Interviewer: The target is a HIT family protein from Pseudomonadota.

Target sequence: MFTLHPQLANDCAVVGDYPICRVLLNKQFSQFPWLILVPKRTALRDLTDMPEQDYLPVMEEVRAAHDGLRDLTGADKMNMGAIGNMVPQLHIHLIARFKDDACWPKPVWGNAEAIPYDADALVKMVETLRETLDVTLVSE

Starting nanobody, numbered sequentially along the chain: QVQLQESGGGLVQAGGSLRLSCVASGRTSNIVQWVWFRQAPGKERKFVAAIILFTIHYAESVKGRFTISRDNAKNTVHLQMNSLKPEDTAVYYCHSRVSGPIGGYWGKGTQVTVSS

Predicted structure:
């Protein structure tokens, strides 16, 4: 049974689902539009823990979210990574970067303060992302 | 394909207020960000304020004094500048980013001069 790690659930809003990945919005850093994709599989820690049949479909979902976020935001560059030192459940970051953002050209980790979305902005952002990324809504 | 024109600059005494406007024309339906920058003589262009989709952000030096807003019906972004200081003296530039693979557009700038 797939269960989202508590820290991801706490720090993110659920945007929706692709067939394999759950798409999240990091709600703690509003200054960087920041998606997190989590393959809906049990016991995945690193990329190579994924079943072989999932590699290409997951990468297609990553590509779709990557391109959708880039186009939505007008980003100068996209950053992508999977780190997982604190939250070991496999999750893939996709972050829109701007040459005038708070910490360009450094990575965002360790170089920017959290500036959470306010409630109204979060609702609008999630609604816009749902349309842009063409995800399926998740039942509560 | 987007043209930006700033207005509202001028000379004002310290403690005063100005309201800058930036009007976009052309293919404006794709604008997803509005950003104000400023550039003092001999200095680098610096971030002032932005609307990024649904969020608003300010440089620390202007928080509480400046307010960014937009009027989507008129394709206009505003910067209300209160409690002005001589250090706010600069040319203020409007910048917009559009959705899609192509970046952004710059206005020509408007001079703001704050006398003590």
């Amino acid at each position: 049974m797939f269960t989202l790690h508590p820290q991801l659930a706490n720090d993110c809003a659920v945007v929706g689902d692709y067939p394999i990945c759950r798409v999240l919005l990091n709600k703690q850093f509003s200054q960087f539009p920041w998606l997190i994709l989590v393959p809906k599989r049990t016991a995945l820690r690193d990329l190579t823990d994924m079943p072989e049949q999932d590699y290409l479909p997951v990468m297609e979902e990553v590509r779709a979210a990557h391109d959708g976020l880039r186009d939505l935001t007008g980003a100068d560059k996209m950053n992508m990574g999977a780190i997982g030192n604190m939250v070991p459940q496999l999750h893939i970051h996709l972050i829109a970067r701007f040459k005038d953002d708070a910490c360009w050209p450094k990575p965002v980790w360790g170089n920017a303060e959290a500036i959470p979305y306010d409630a109204d902005a979060l609702v609008k952002m999630v609604e816009t992302l749902r349309e842009t990324l063409d995800v399926t809504l998740v039942s509560e | 394909q987007v043209q930006l024109q700033e207005s509202g600059g001028g000379l004002v005494q310290a403690g005063g207020s100005l309201r800058l406007s930036c009007v976009a024309s052309g293919r404006t339906s794709n604008i997803v960000q509005w950003v104000w920058f400023r550039q003092a003589p001999g200095k680098e262009r610096k971030f002032v304020a932005a609307i990024i989709l649904f969020t608003i952000h300010y440089a620390e030096s202007v928080k509480g004094r400046f307010t960014i807003s937009r009027d989507n019906a008129k394709n206009t972004v505003h910067l209300q500048m209160n409690s002005l200081k001589p250090e706010d003296t600069a040319v203020y530039y409007c910048h917009s980013r559009v959705s899609g693979p192509i970046g952004g557009y710059w206005g020509k700038g408007t001079q703001v001069t704050v006398s003590s």

Designer: All structures and binding effects here are computational predictions, with no experimental measurements behind them.

Interviewer: The first mutant is R97D. In the binder's CDR3, R97 forms salt bridges with the target's D76 and D100 and lies against its F98. What happens when the charge is reversed?

Designer: The swap is predicted to be strongly deleterious, and the mutant has no reliable docked position. An aspartate would put negative charge beside the acidic residues that arginine paired with, so repulsion probably replaces attraction. The starting design remains the parent.

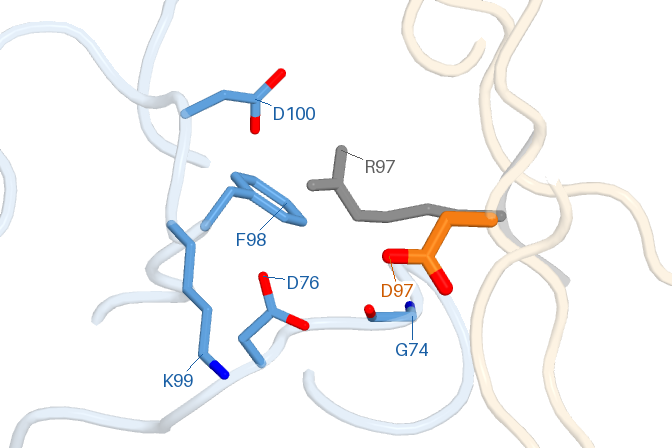
R97D laid onto the parent's pose near target D76, F98 and D100, with the old side chain gray, the new one orange and target residues blue. The close-ups each come from a single predicted structure, whose polar contacts are dashed; the description keeps to bonds found in a majority of the models.

Interviewer: What about S99K, also in CDR3? The serine only grazes the target's D71 and L72.

Designer: It is predicted to be neutral, so the serine stays. Lysine grazes the same residues, and its positive charge apparently finds no useful pairing with D71.

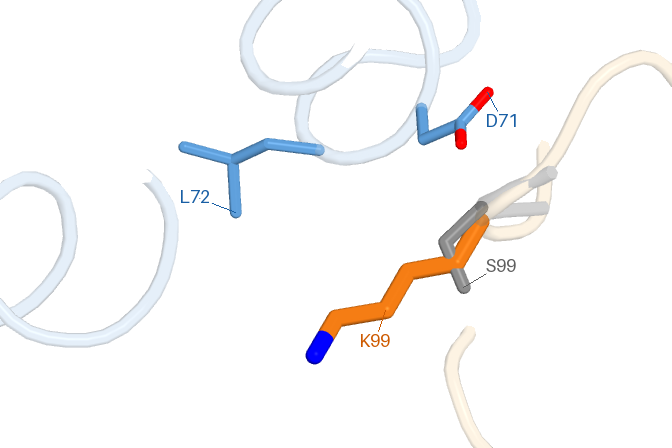
S99K beside target D71 and L72.

Interviewer: In CDR1, V32 rests against the target's T73. How does V32R fare?

Designer: It ranks far lower than the parent and is dropped. No convincing binding arrangement emerges. A long, charged side chain may be hard to accommodate where compact valine meets the threonine.

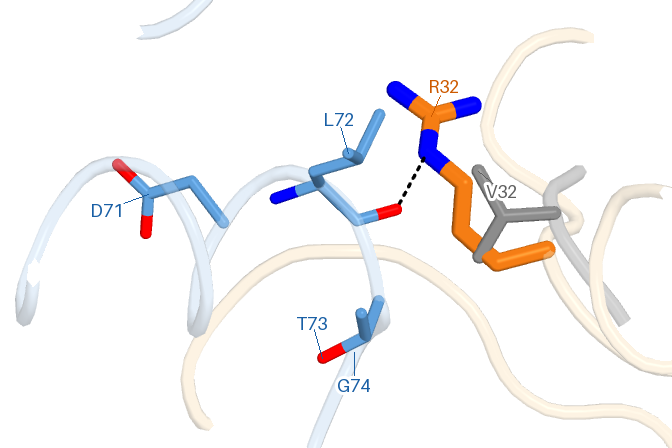
V32R with target D71, L72, T73 and G74.

Interviewer: And V32N, which puts a smaller, uncharged side chain at that same contact with target T73?

Designer: That is also computed to be very unfavorable, again without a dependable pose, so valine stays. Asparagine is close to valine in size, which suggests that length and charge are not the whole problem. The site may need a nonpolar surface.

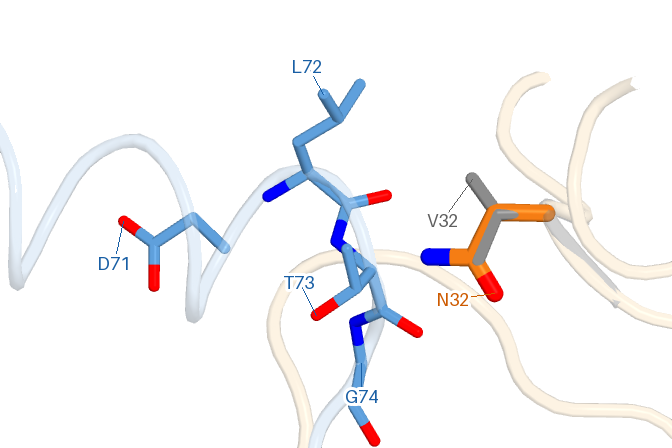
V32N laid onto the parent's pose, near target D71, L72, T73 and G74.

Interviewer: I52V shortens a CDR2 residue that just brushes the target's Q31. Does that register?

Designer: It is predicted to diminish binding, and the parent is unchanged. The mutant's placement on the target becomes uncertain. Such a light contact hardly explains the loss, though isoleucine's extra carbon might help support the loop.

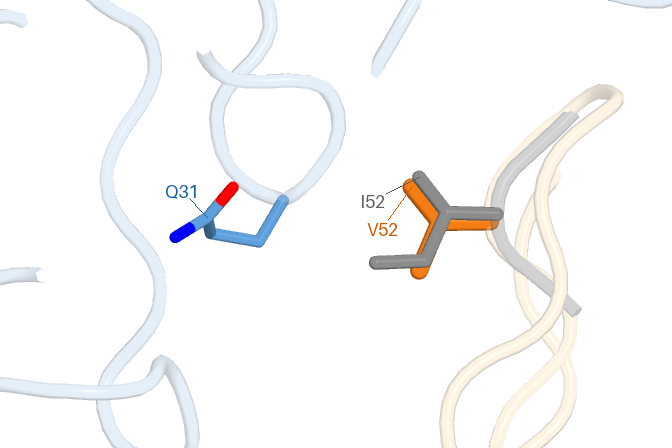
I52V next to target Q31.

Interviewer: Further along CDR2, F54 lies against A121, K124 and M125 on a target helix. What does F54L do?

Designer: The mutant ranks far lower and cannot be docked with confidence, so phenylalanine is retained. Leucine is hydrophobic too, but it probably cannot cover that stretch of helix as a broad, flat ring does.

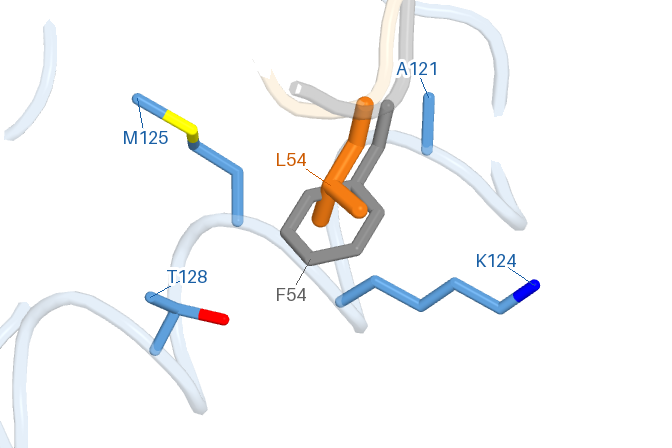
F54L laid onto the parent's pose, with target A121, K124, M125 and T128.

Interviewer: Back in CDR3, P101 makes only glancing contact with the target's D71. What is the prediction for P101L?

Designer: A large boost to predicted binding, and this mutant becomes the parent. The leucine itself merely skims the target's G74. Elsewhere, binder S99 gains a hydrogen bond to the backbone of target D71, and binder I52 settles against target Q31. The benefit therefore looks indirect. Proline restricts the backbone, and replacing it may let CDR3 adopt a better-fitting shape.

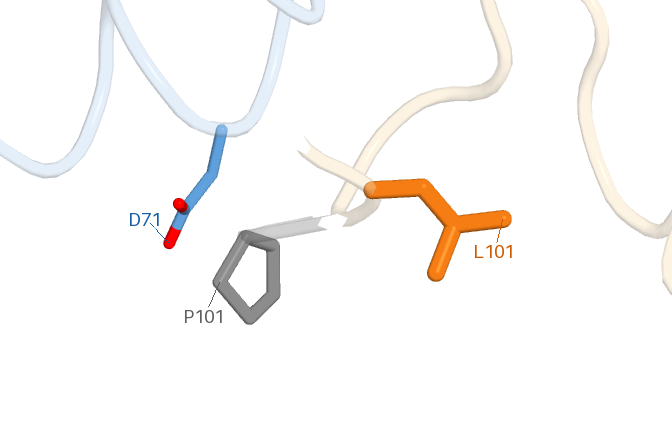
P101L beside target D71.

Interviewer: With L101 in place, the next swap is T55S in CDR2, where threonine contacts the target's S30 and Y117.

Designer: This is predicted to be beneficial and is carried forward. Serine touches target S30, Y117 and A121 only lightly, but binder I52 now reaches target P33, and binder H57 reaches target I115. Removing threonine's methyl branch may let the surrounding loop seat more closely, even as the residue's own contacts lighten.

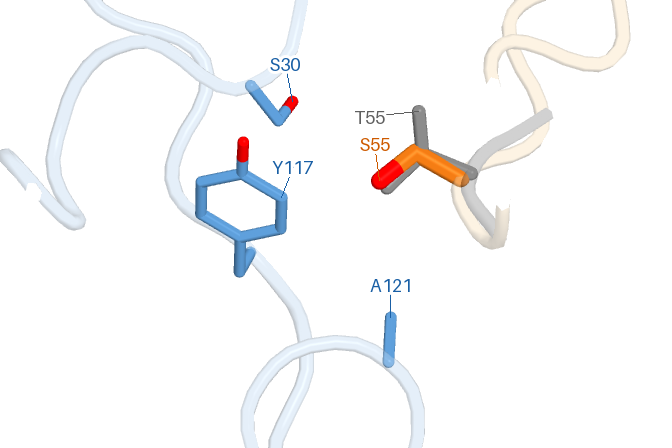
T55S with target S30, Y117 and A121.

Interviewer: The binder's G100, in CDR3, makes a backbone-to-backbone hydrogen bond with the target's D71. How does G100N compare?

Designer: It ranks about level with the parent, which keeps its glycine. The backbone bond survives, while binder S99 shifts its hydrogen bond from the backbone of target D71 to that of L72. Asparagine tolerates many of the backbone angles that glycine favors, which could explain the even exchange.

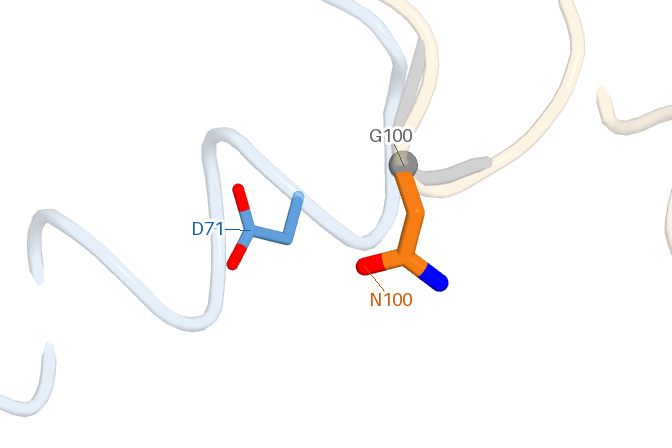
G100N beside target D71.

Interviewer: What about S55P? The serine in that CDR2 position is in faint contact with the target's S30, Y117 and A121.

Designer: The swap is computed to be favorable, and the parent now carries P55 along with L101. Proline fits snugly against those same target residues, and binder S99 adds a hydrogen bond to the backbone of target L72. The compact ring probably supplies nonpolar contact without threonine's projecting branch, and it may also steady the loop.

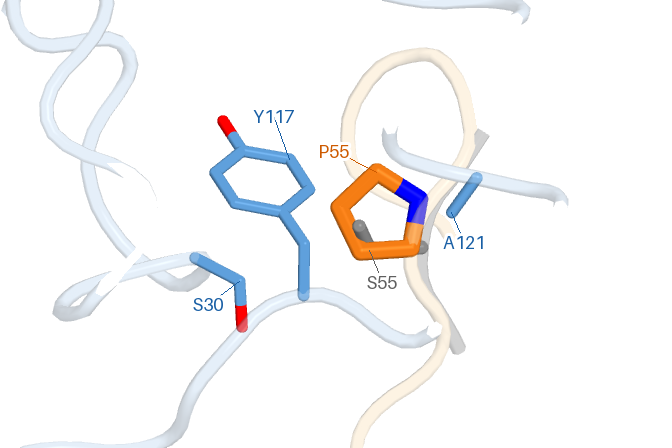
S55P with target S30, Y117 and A121.

Interviewer: G100L puts leucine at the binder glycine whose backbone bonds to target D71. How does it rank?

Designer: Far lower, so it is discarded. Leucine holds no consistent contact with the target, and the neighboring hydrogen bonds go too: binder R97 loses the backbone of target G74, and binder S99 loses those of D71 and L72. Since asparagine is tolerated, having a side chain is not itself the obstacle. More likely, bulky leucine disfavors the loop shape that aligns these bonds.

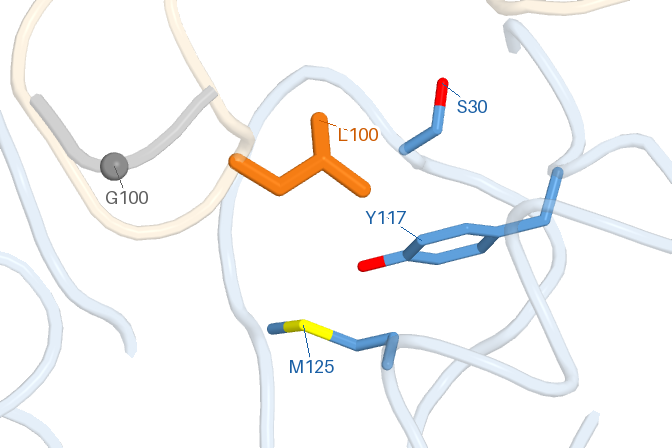
G100L, with the parent binder laid onto the mutant's pose and target S30, Y117 and M125 drawn.

Interviewer: V35P changes a residue at the end of CDR1 that has only marginal contact with the target's D100. What follows?

Designer: A strongly deleterious prediction, with no trustworthy pose, and the parent stands. Losing that contact seems too little to account for it. This position normally lies in a strand of the nanobody fold, where proline would remove a backbone hydrogen-bond donor and could distort the structure.

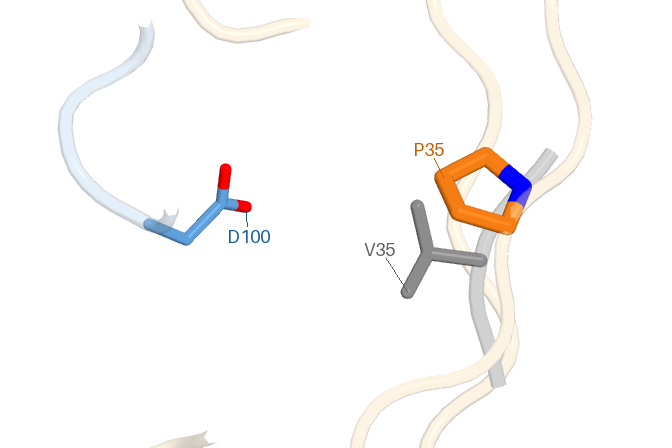
V35P near target D100.

Interviewer: F54L comes up again, this time on the parent with P55 and L101. The phenylalanine now contacts target T128 as well as A121, K124 and M125.

Designer: It is predicted to diminish binding sharply here too, and is not kept. The docking is again uncertain. The gains elsewhere apparently cannot compensate for the missing ring.

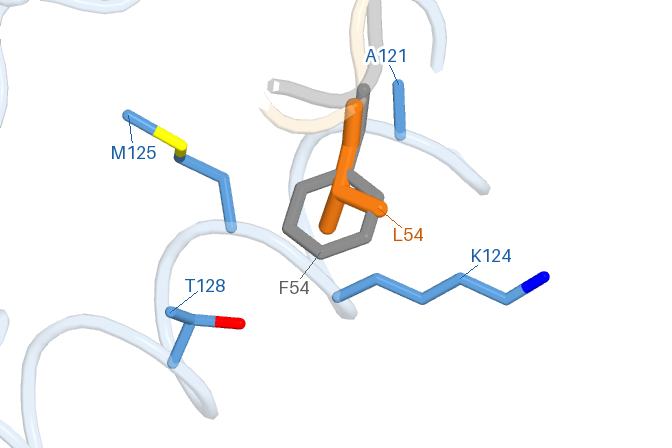
F54L with target A121, K124, M125 and T128.

Interviewer: S99K also returns in a different setting, since the binder's serine now hydrogen-bonds to the backbone of target D71 and L72. What is the result?

Designer: The ranking is essentially unchanged, and the parent keeps serine. Lysine gives up those hydrogen bonds and leans against D71 instead. The new contact may offset the loss, which suggests that the serine's bonds are replaceable.

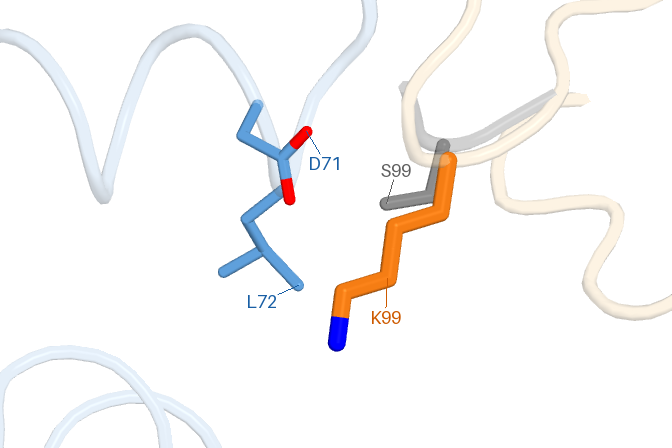
S99K alongside target D71 and L72.

Interviewer: What does V32Q do at the CDR1 valine that rests on target T73?

Designer: It is computed to be highly unfavorable, so valine remains. Glutamine finds no stable contact, the binder shifts on the target, and binder S99 loses its bond to the backbone of target D71. Together with arginine and asparagine, this points to a site that suits a compact, nonpolar side chain.

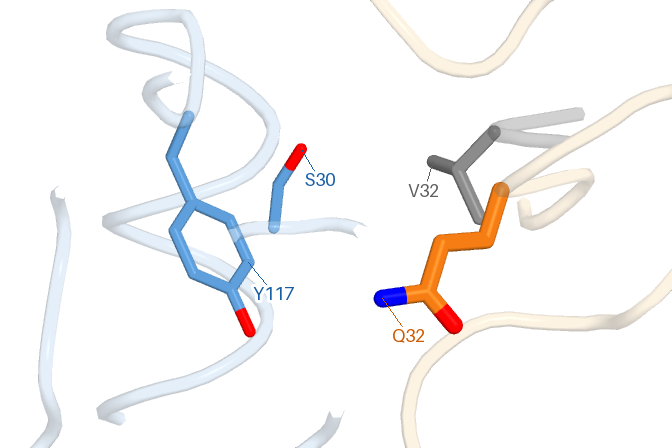
V32Q, with the parent binder laid onto the mutant's pose and target S30 and Y117 drawn.

Interviewer: F54A reduces the CDR2 ring that spans target A121, K124, M125 and T128 to a methyl group. How does that fare?

Designer: It ranks far below the parent. Alanine still meets A121 and K124 but no longer reaches M125 or T128, and binder H57 loses contact with target I115. As with leucine, the likely shortcoming is too little coverage of the helix.

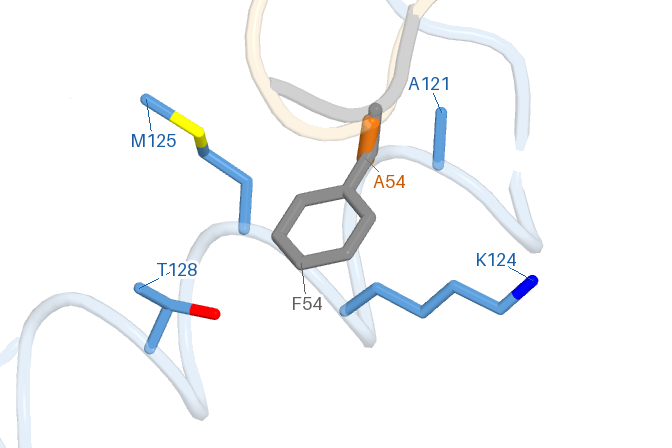
F54A with target A121, K124, M125 and T128.

Interviewer: Which design is best overall, then?

Designer: T55P/P101L, with position 55 changed by way of serine. It ranks far higher than the starting nanobody, and its interface is predicted with confidence.

Final sequence: QVQLQESGGGLVQAGGSLRLSCVASGRTSNIVQWVWFRQAPGKERKFVAAIILFPIHYAESVKGRFTISRDNAKNTVHLQMNSLKPEDTAVYYCHSRVSGLIGGYWGKGTQVTVSS

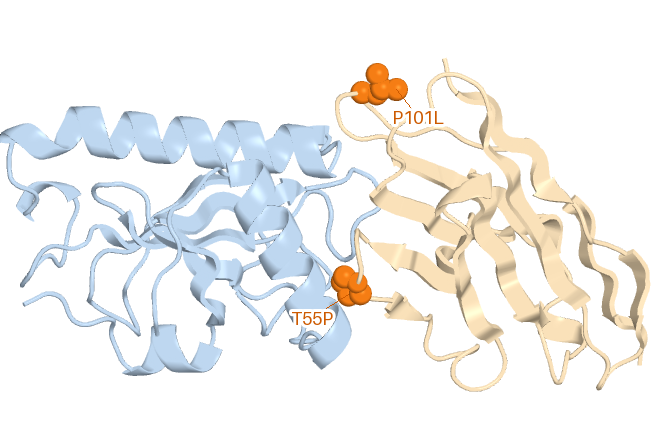
The whole final complex, with the target pale blue, the binder pale orange and the changed side chains, P55 and L101, as orange spheres.

Interviewer: What does this target want from a binder?

Designer: The predictions favor arginine at binder position 97 facing the target's acidic D76 and D100, an aromatic ring at 54 across the helix from A121 to T128, and a compact nonpolar residue at 32 against T73. In CDR2, they prefer isoleucine to valine at 52, and proline at 55 against target S30, Y117 and A121. Binder L53, H57 and F37 add contacts, but no swap tests them.

In CDR3, they favor a backbone that can hydrogen-bond to target D71, with glycine or asparagine at binder position 100 and leucine in place of proline at 101. Position 99 accepts serine or lysine. The changes they disfavor are negative charge at 97, polar or charged residues at 32, smaller side chains at 54, leucine at 100 and proline at 35.